User: My target is an HTH-type transcriptional regulator from Bacillaceae.

Target sequence: MDIDQNIIANLINTFSQTLEMFDLSSADARLFTILYLNHQPMTLDEMSQTTGKSKTTVNTGIRNLSDLNLVKQVWKKGVRKDLYTTDHALYQCFMSTYINKWLGHTVNQEESLAKIKAQLASQYKDELIVNKLNEMIAFHTSLKNSFAQMKPTT

Starting 88-residue minibinder: MSPKPLLMMFAFLVMEFVEMVMGDRPMEEIDQNYNAAEDMYDAFVRSVEAIPEPSDFDLAMLDQAKQLKKILVQIYEKVREEREREAQ

Predicted structure:
């Protein structure tokens, strides 16, 4: 499915702005986002063409992103120019670490809420409180299942 | 959990969703990722709502999440329409 170019432009802008909230410069955030969406390694010339920035500006951005371990240089047979791509290993490590921590937290919260519900059912019979606990348990169960599906198999 | 890490997780789930759509992945996998992104969005919103007096930065994070959510839903609706036409 080809996504409309206006939607892709809006995504690039919005994701770049989100990265800026995590202390990336506007130029570096935009460069990372374009490189991430391209999937294929890019040369500095290709990045310059896509971003509309000079090759010198792109090279500075690539070095900044490389220093953060967000991009890496790769080699492709028959290609003389340097190629750069997002560092998928750092992304996988981030996702695995946060998914495992959040999954553990969600399981603990689900168990704690179930214990509170059982205690209240034996001692306090306000249906509004029990219904609210059921909603909280259902929310955490849904999150648990979602995180379990995102967990890397290897 | 604080809102900032949750916003980051949501943003990357949106990007993974877009990658799946562009790569023509099976609709079951697209649906699963969409549901995970929706659950993460809800977790993020709840984390901001738990702040008694949210800062301007907290509100800016909420605005960014809403913008990403709008894009996510817009693409998902188009994918569902395309796949429904193919089934008919």
């Amino acid at each position: 499915m080809d996504i409309d170019q206006n939607i892709i432009a809006n995504l690039i802008n919005t994701f770049s702005q989100t990265l800026e909230m995590f202390d990336l410069s506007s130029a570096d955030a935009r460069l990372f986002t374009i490189l991430y969406l391209n999937h294929q390694p890019m040369t500095l010339d290709e990045m310059s063409q896509t971003t509309g920035k000079s090759k010198t500006t792109v090279n500075t951005g690539i070095r900044n992103l490389s220093d953060l371990n967000l991009v890496k240089q790769v080699w492709k047979k028959g290609v003389r120019k340097d190629l750069y791509t997002t560092d998928h290993a750092l992304y996988q490590c981030f996702m695995s670490t946060y998914i495992n921590k959040w999954l553990g937290h969600t399981v603990n919260q689900e168990e704690s809420l179930a214990k509170i519900k059982a205690q209240l059912a034996s001692q306090y019979k306000d249906e509004l409180i029990v219904n609210k606990l059921n909603e909280m348990i259902a929310f955490h169960t849904s999150l648990k299942n979602s995180f379990a599906q995102m967990k890397p198999t290897t | 959990m604080s809102p900032k890490p949750l916003l980051m997780m949501f943003a990357f789930l949106v990007m993974e969703f877009v990658e799946m759509v562009m790569g023509d992945r099976p609709m079951e996998e697209i649906d699963q990722n969409y549901n995970a992104a929706e659950d993460m969005y809800d977790a993020f919103v709840r984390s901001v709502e738990a702040i008694p007096e949210p800062s301007d930065f907290d509100l800016a994070m909420l605005d960014q999440a809403k913008q990403l959510k709008k894009i996510l839903v817009q693409i998902y609706e188009k994918v569902r329409e395309e796949r429904e036409r193919e089934a008919q």

What is the site like?

Advisor: It is largely helical and hydrophobic, and the binder meets it mainly through helices 1 and 3. All structures and binding outcomes here are computed, and none has been measured experimentally.

User: What does the binder substitution Ala11 to Val do?

Advisor: Ala11, in helix 1, rests against target Phe15. Predicted affinity decreases sharply, and the complex cannot be modelled reliably. There is probably no room for a branched side chain.

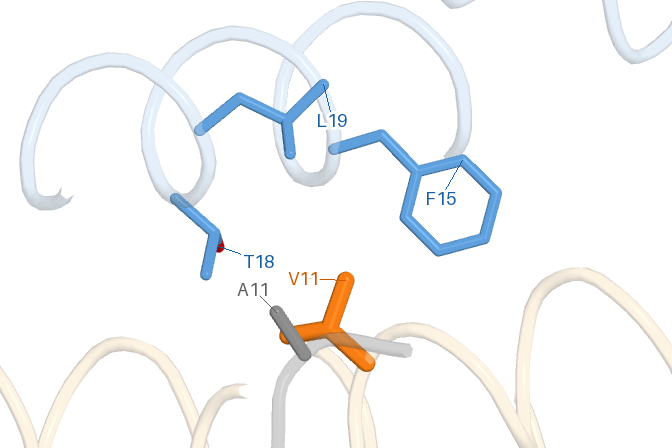
Ala11 to Val near target Phe15, Thr18 and Leu19, with the old side chain gray, the new orange and target residues blue. Each close-up shows one of several predicted models, with close polar atoms joined by dashes; the text counts only contacts that most of the models share.

User: How about Met9 to Ile with Phe57 to Lys?

Advisor: Met9, in helix 1, touches target Tyr98, while Phe57, in helix 3, touches target Met21. Predicted affinity holds steady. Ile9 meets target Phe147 and Lys57 has no stable partner, but new contacts elsewhere with target Trp102, Phe147 and Met150 may compensate. The starting design remains the current lead.

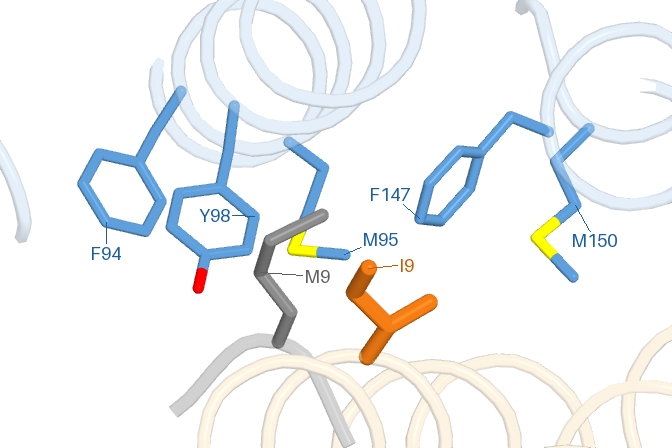
Met9 to Ile near target Tyr98 and Phe147.

User: And Ala36 to Val?

Advisor: Ala36, in helix 2, lies against target Met150. Predicted binding is essentially unchanged. Valine keeps that contact, so the bulk seems tolerated, and binder Phe12 gains a backbone hydrogen bond to target Tyr91 without evident benefit.

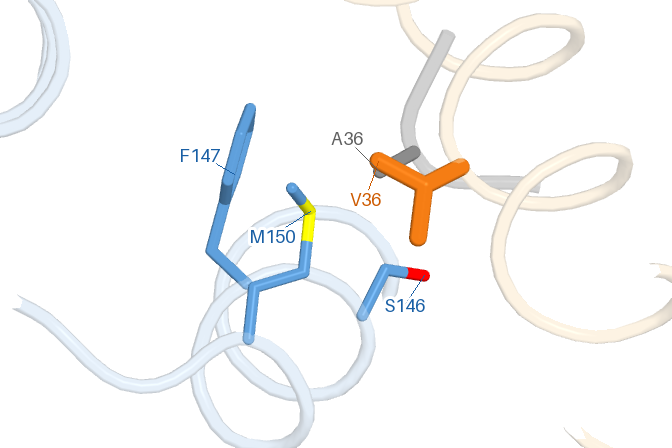
Ala36 to Val near target Ser146, Phe147 and Met150.

User: What about Glu82 to Ser?

Advisor: Glu82, late in helix 3, touches target Met1. Predicted affinity stays about the same. Serine gives up this apparently peripheral contact, while binder Leu7 picks up target Phe22.

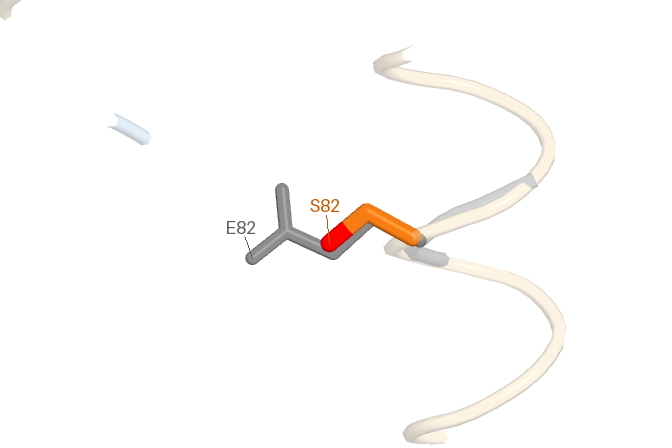
Glu82 to Ser, with no target residue close enough to draw.

User: What happens with Met9 to Glu?

Advisor: This replaces the methionine lying against target Tyr98. It is predicted to boost binding, and the candidate becomes the current lead. Glu9 contacts target Tyr91, and binder Lys4 gains a hydrogen bond to target Tyr98, although binder Glu19 loses target His39. The gain may come from this rearrangement around the tyrosines, whose hydroxyls suit polar neighbours.

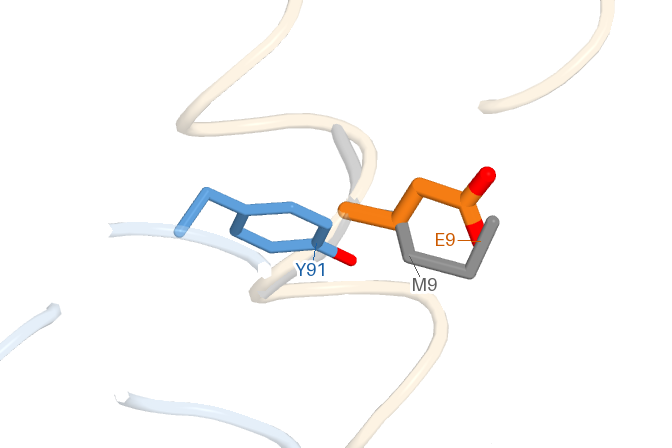
Met9 to Glu near target Tyr91.

User: And Lys4 to Arg?

Advisor: Lys4, early in helix 1, touches target Phe22 and hydrogen-bonds to target Tyr98 and the target Met21 backbone. Predicted affinity barely moves. Arginine retains only the Phe22 contact, suggesting that those hydrogen bonds are dispensable.

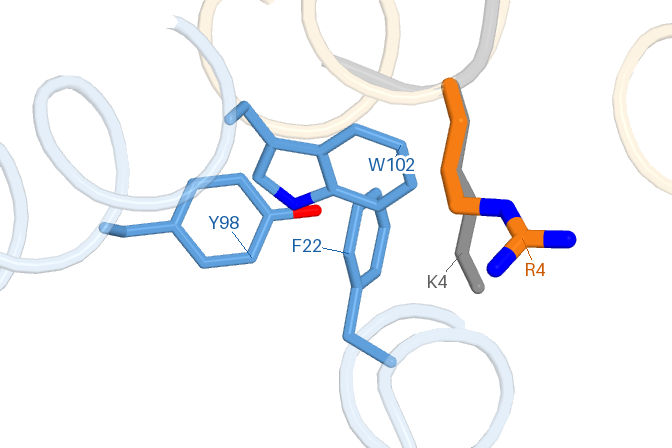
Lys4 to Arg near target Phe22, Tyr98 and Trp102.

User: How does Leu7 to Arg with Val18 to Ser fare?

Advisor: These helix 1 residues contact target Thr18 and Leu11, respectively. The pair is predicted to diminish binding severely, leaving no dependable binding arrangement. Burying a charge or losing hydrophobic packing could each be responsible.

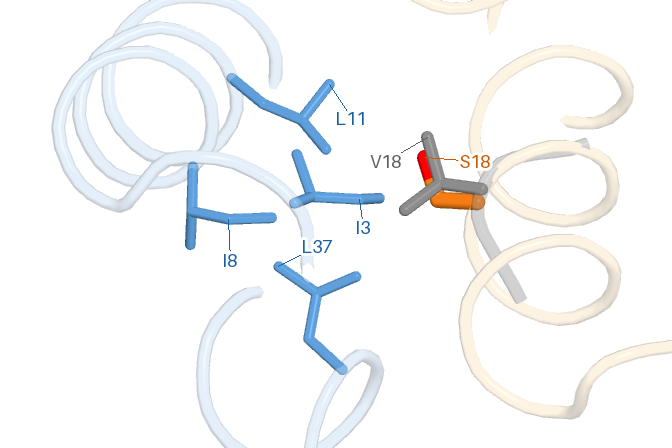
Val18 to Ser, overlaid on the earlier pose near target Ile3, Ile8, Leu11 and Leu37.

User: What about Leu68 to Asn?

Advisor: Leu68, in helix 3, sits against target Thr14. There is a large decrease in predicted affinity. Asparagine keeps that contact and adds a hydrogen bond to target Thr18, while binder Gln74 loses target Ile7. The bond probably cannot repay the cost of burying an amide in place of leucine.

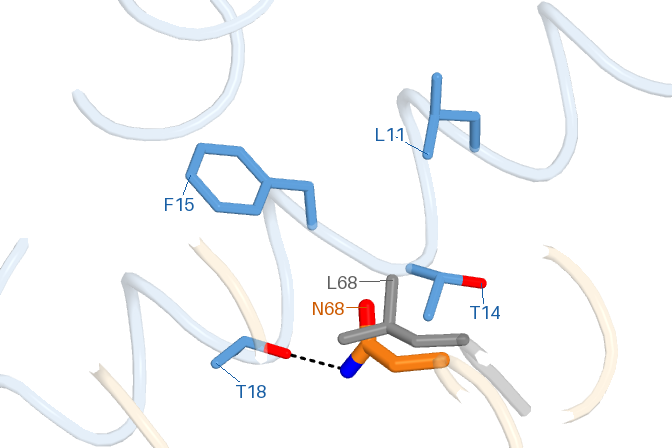
Leu68 to Asn near target Leu11, Thr14, Phe15 and Thr18.

User: And Glu9 to Ser?

Advisor: Glu9 lies against target Tyr91, and predicted affinity decreases with this substitution. Serine touches target Met150 instead, binder Lys4 loses its bond to target Tyr98, and binder Met8 loses target Met95. Polarity alone seems insufficient, so glutamate's length or charge may matter.

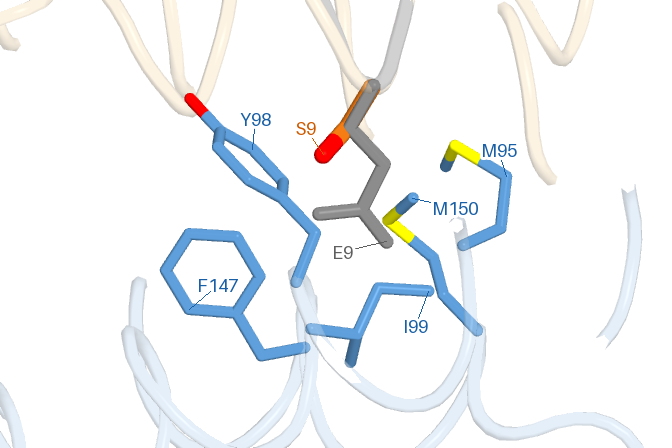
Glu9 to Ser near target Met95, Tyr98 and Met150.

User: What does Met15 to Lys do?

Advisor: Met15, in helix 1, nestles among target Leu11, Phe15, Tyr36 and Leu37. Lysine is predicted to diminish binding greatly, and the binder's placement becomes uncertain. Despite its similar length, it would put a charge into a hydrophobic pocket, which likely explains the loss.

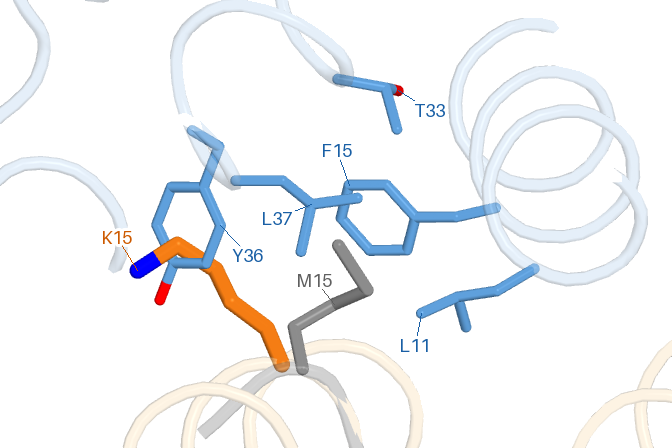
Met15 to Lys, overlaid on the earlier pose near target Leu11, Phe15, Tyr36 and Leu37.

User: How about Ile71 to Thr?

Advisor: Ile71, in helix 3, contacts target Asn10 and Leu11. Predicted affinity decreases steeply. Threonine reaches only Leu11, and binder Gln74 loses target Ile7. The smaller, more polar side chain probably covers this patch poorly.

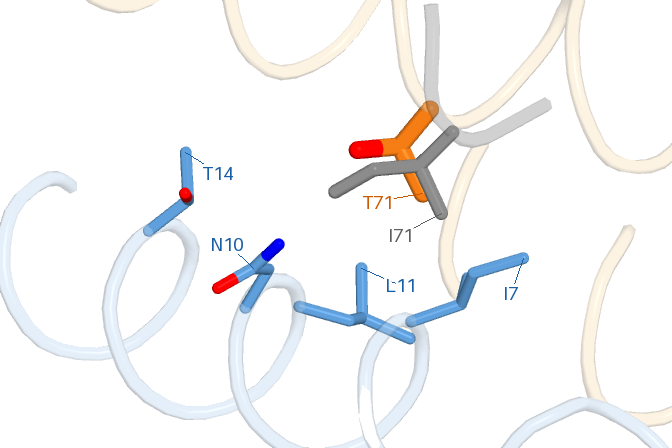
Ile71 to Thr near target Ile7, Asn10, Leu11 and Thr14.

User: And Met8 to Leu?

Advisor: In the current lead, Met8 of helix 1 touches target Leu19, Phe22, Phe94 and Met95. Predicted affinity increases, so Leu8 is carried forward with Glu9. Leucine keeps all those partners except Leu19. Being less flexible, it may fit this hydrophobic pocket with less loss of freedom.

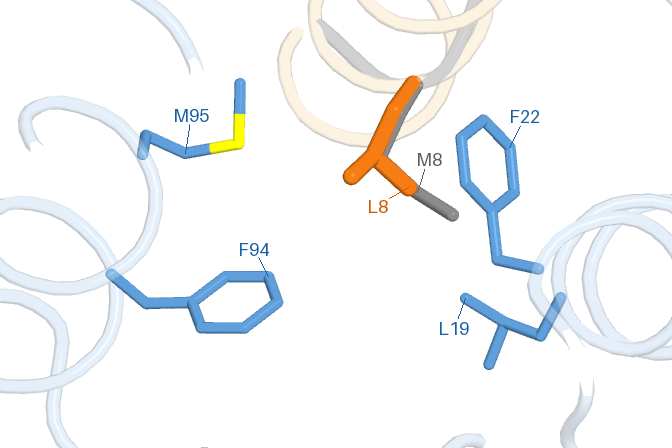
Met8 to Leu near target Leu19, Phe22, Phe94 and Met95.

User: What about Glu16 to Phe?

Advisor: Glu16, in helix 1, only grazes target Tyr36. The substitution is predicted to diminish binding. Phenylalanine also makes little contact there, and binder Gln74 loses target Ile7. The ring may simply be left exposed where a polar group is more comfortable.

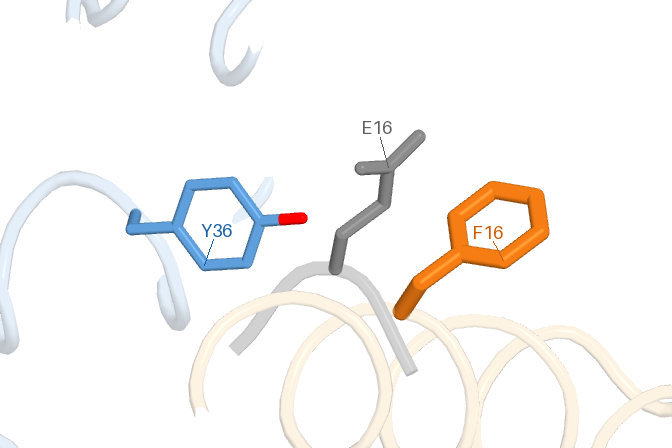
Glu16 to Phe near target Tyr36.

User: How does Leu6 to Pro with Glu82 to Asp compare?

Advisor: Leu6 now contacts target Leu143 and Phe147, and Glu82 touches target Met1. Predicted affinity is comparable to the current lead's. Asp82 keeps its partner, while Pro6 has no lasting contact. Binder Lys4 loses target Met21 and Phe22 as binder Leu7 gains Met21. Proline may be tolerated because it sits near the start of helix 1.

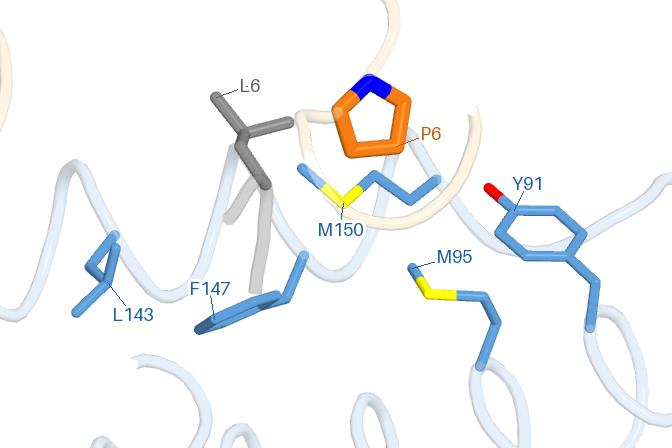
Leu6 to Pro near target Leu143 and Phe147.

User: And Lys78 to Met?

Advisor: Lys78, in helix 3, lies against target Met1 and Ile7. No appreciable change in binding is predicted. Methionine keeps both contacts, suggesting that they depend on the side chain's nonpolar length more than its charge.

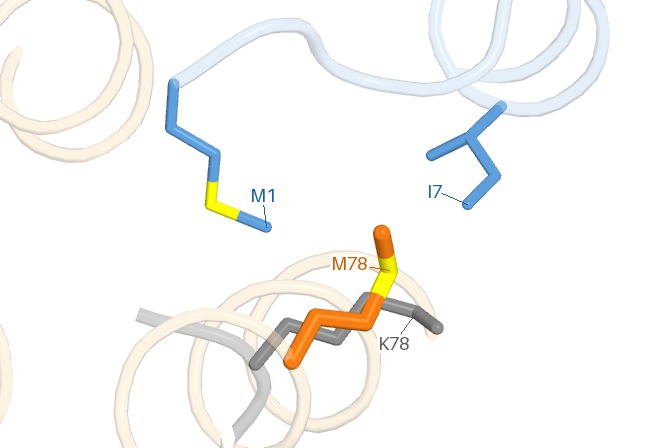
Lys78 to Met near target Met1 and Ile7.

User: What does Leu6 to Thr do?

Advisor: It replaces the leucine touching target Leu143 and Phe147, and predicted affinity stays level. Those contacts disappear, and binder Lys4 and Leu7 shift as in the proline candidate. This patch appears to contribute little.

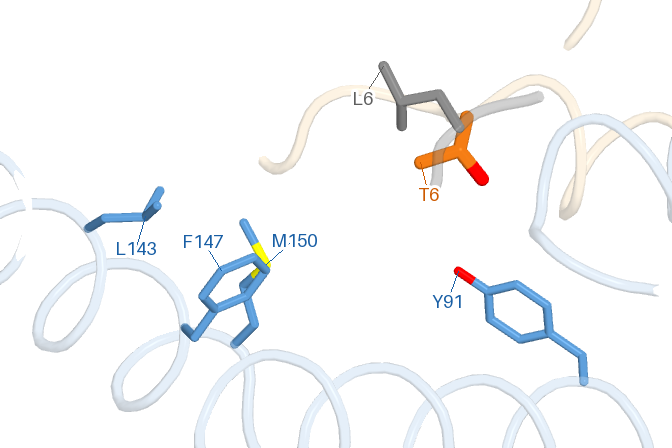
Leu6 to Thr near target Tyr91, Leu143, Phe147 and Met150.

User: How about Glu19 to Lys with Gln64 to Asn?

Advisor: Glu19, in helix 1, hydrogen-bonds to target His88. Gln64, in helix 3, touches target Gln17 and Met21 and hydrogen-bonds to target Thr18 and the target Thr14 backbone. Together the substitutions are predicted to boost binding, giving a new current lead.

Lys19 lies along target Tyr36 and bonds to its backbone. Asn64 preserves glutamine's hydrogen bonds and rests against target Thr18 and Met21. Binder Phe12 and Glu16 also engage target Tyr36, and binder Ala11 reaches target Thr18. The helices may seat more closely, though neither substitution can be credited alone.

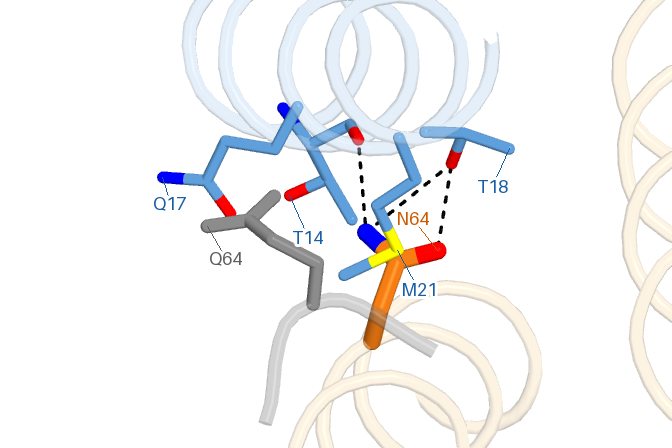
Gln64 to Asn near target Thr14, Gln17, Thr18 and Met21.

User: And Leu8 to Phe with Ile71 to Met?

Advisor: Leu8 touches target Phe22, Phe94 and Met95, while Ile71 touches target Asn10 and Leu11. Predicted affinity decreases. Yet Phe8 adds target Leu19 and Tyr91, Met71 adds target Thr14, and binder Glu9 hydrogen-bonds to target Tyr91. These contacts do not explain the loss, though crowding at either position is possible.

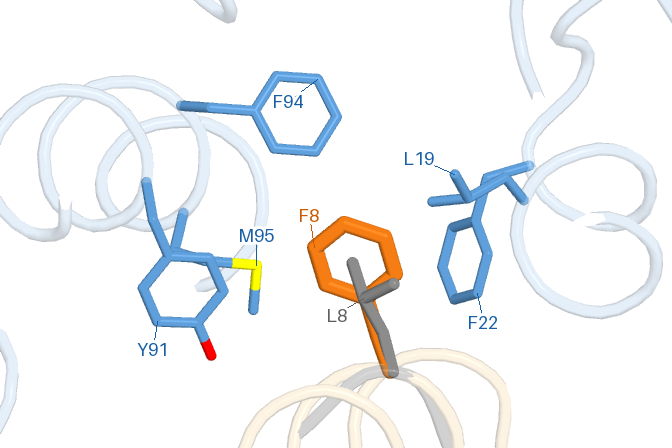
Leu8 to Phe near target Leu19, Phe22, Tyr91, Phe94 and Met95.

User: Which candidate is best overall?

Advisor: The one combining Met8 to Leu, Met9 to Glu, Glu19 to Lys and Gln64 to Asn. Its predicted affinity is far above the starting design's, and its interface is modelled with confidence.

Its sequence: MSPKPLLLEFAFLVMEFVKMVMGDRPMEEIDQNYNAAEDMYDAFVRSVEAIPEPSDFDLAMLDNAKQLKKILVQIYEKVREEREREAQ

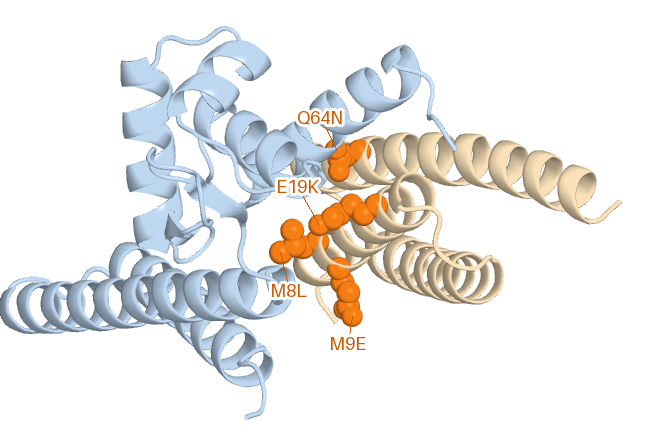
The final complex, with the target pale blue, the binder pale orange and side chains that differ from the start as orange spheres.

User: What does this target want from a binder?

Advisor: The predictions favor a closely fitted hydrophobic core. On binder helix 1, that means leucine at 8, a small alanine at 11 and methionine at 15, alongside Phe12, which is widely engaged but never varied. Positions 7 and 18 are safest left nonpolar, although they are only tested together. Helix 3 contributes Leu68 and Ile71 against the target's first helix.

Around that core, they favor binder Glu9, although it has no steady contact in the final model, and glutamate over phenylalanine at 16. They also favor Lys19 paired with Asn64, offering hydrogen bonds to target Tyr36, Thr14 and Thr18. Binder positions 4, 6, 36, 57, 78 and 82 tolerate the substitutions tried. The predictions argue against putting charge, polarity or extra bulk into the core, even when that creates new contacts.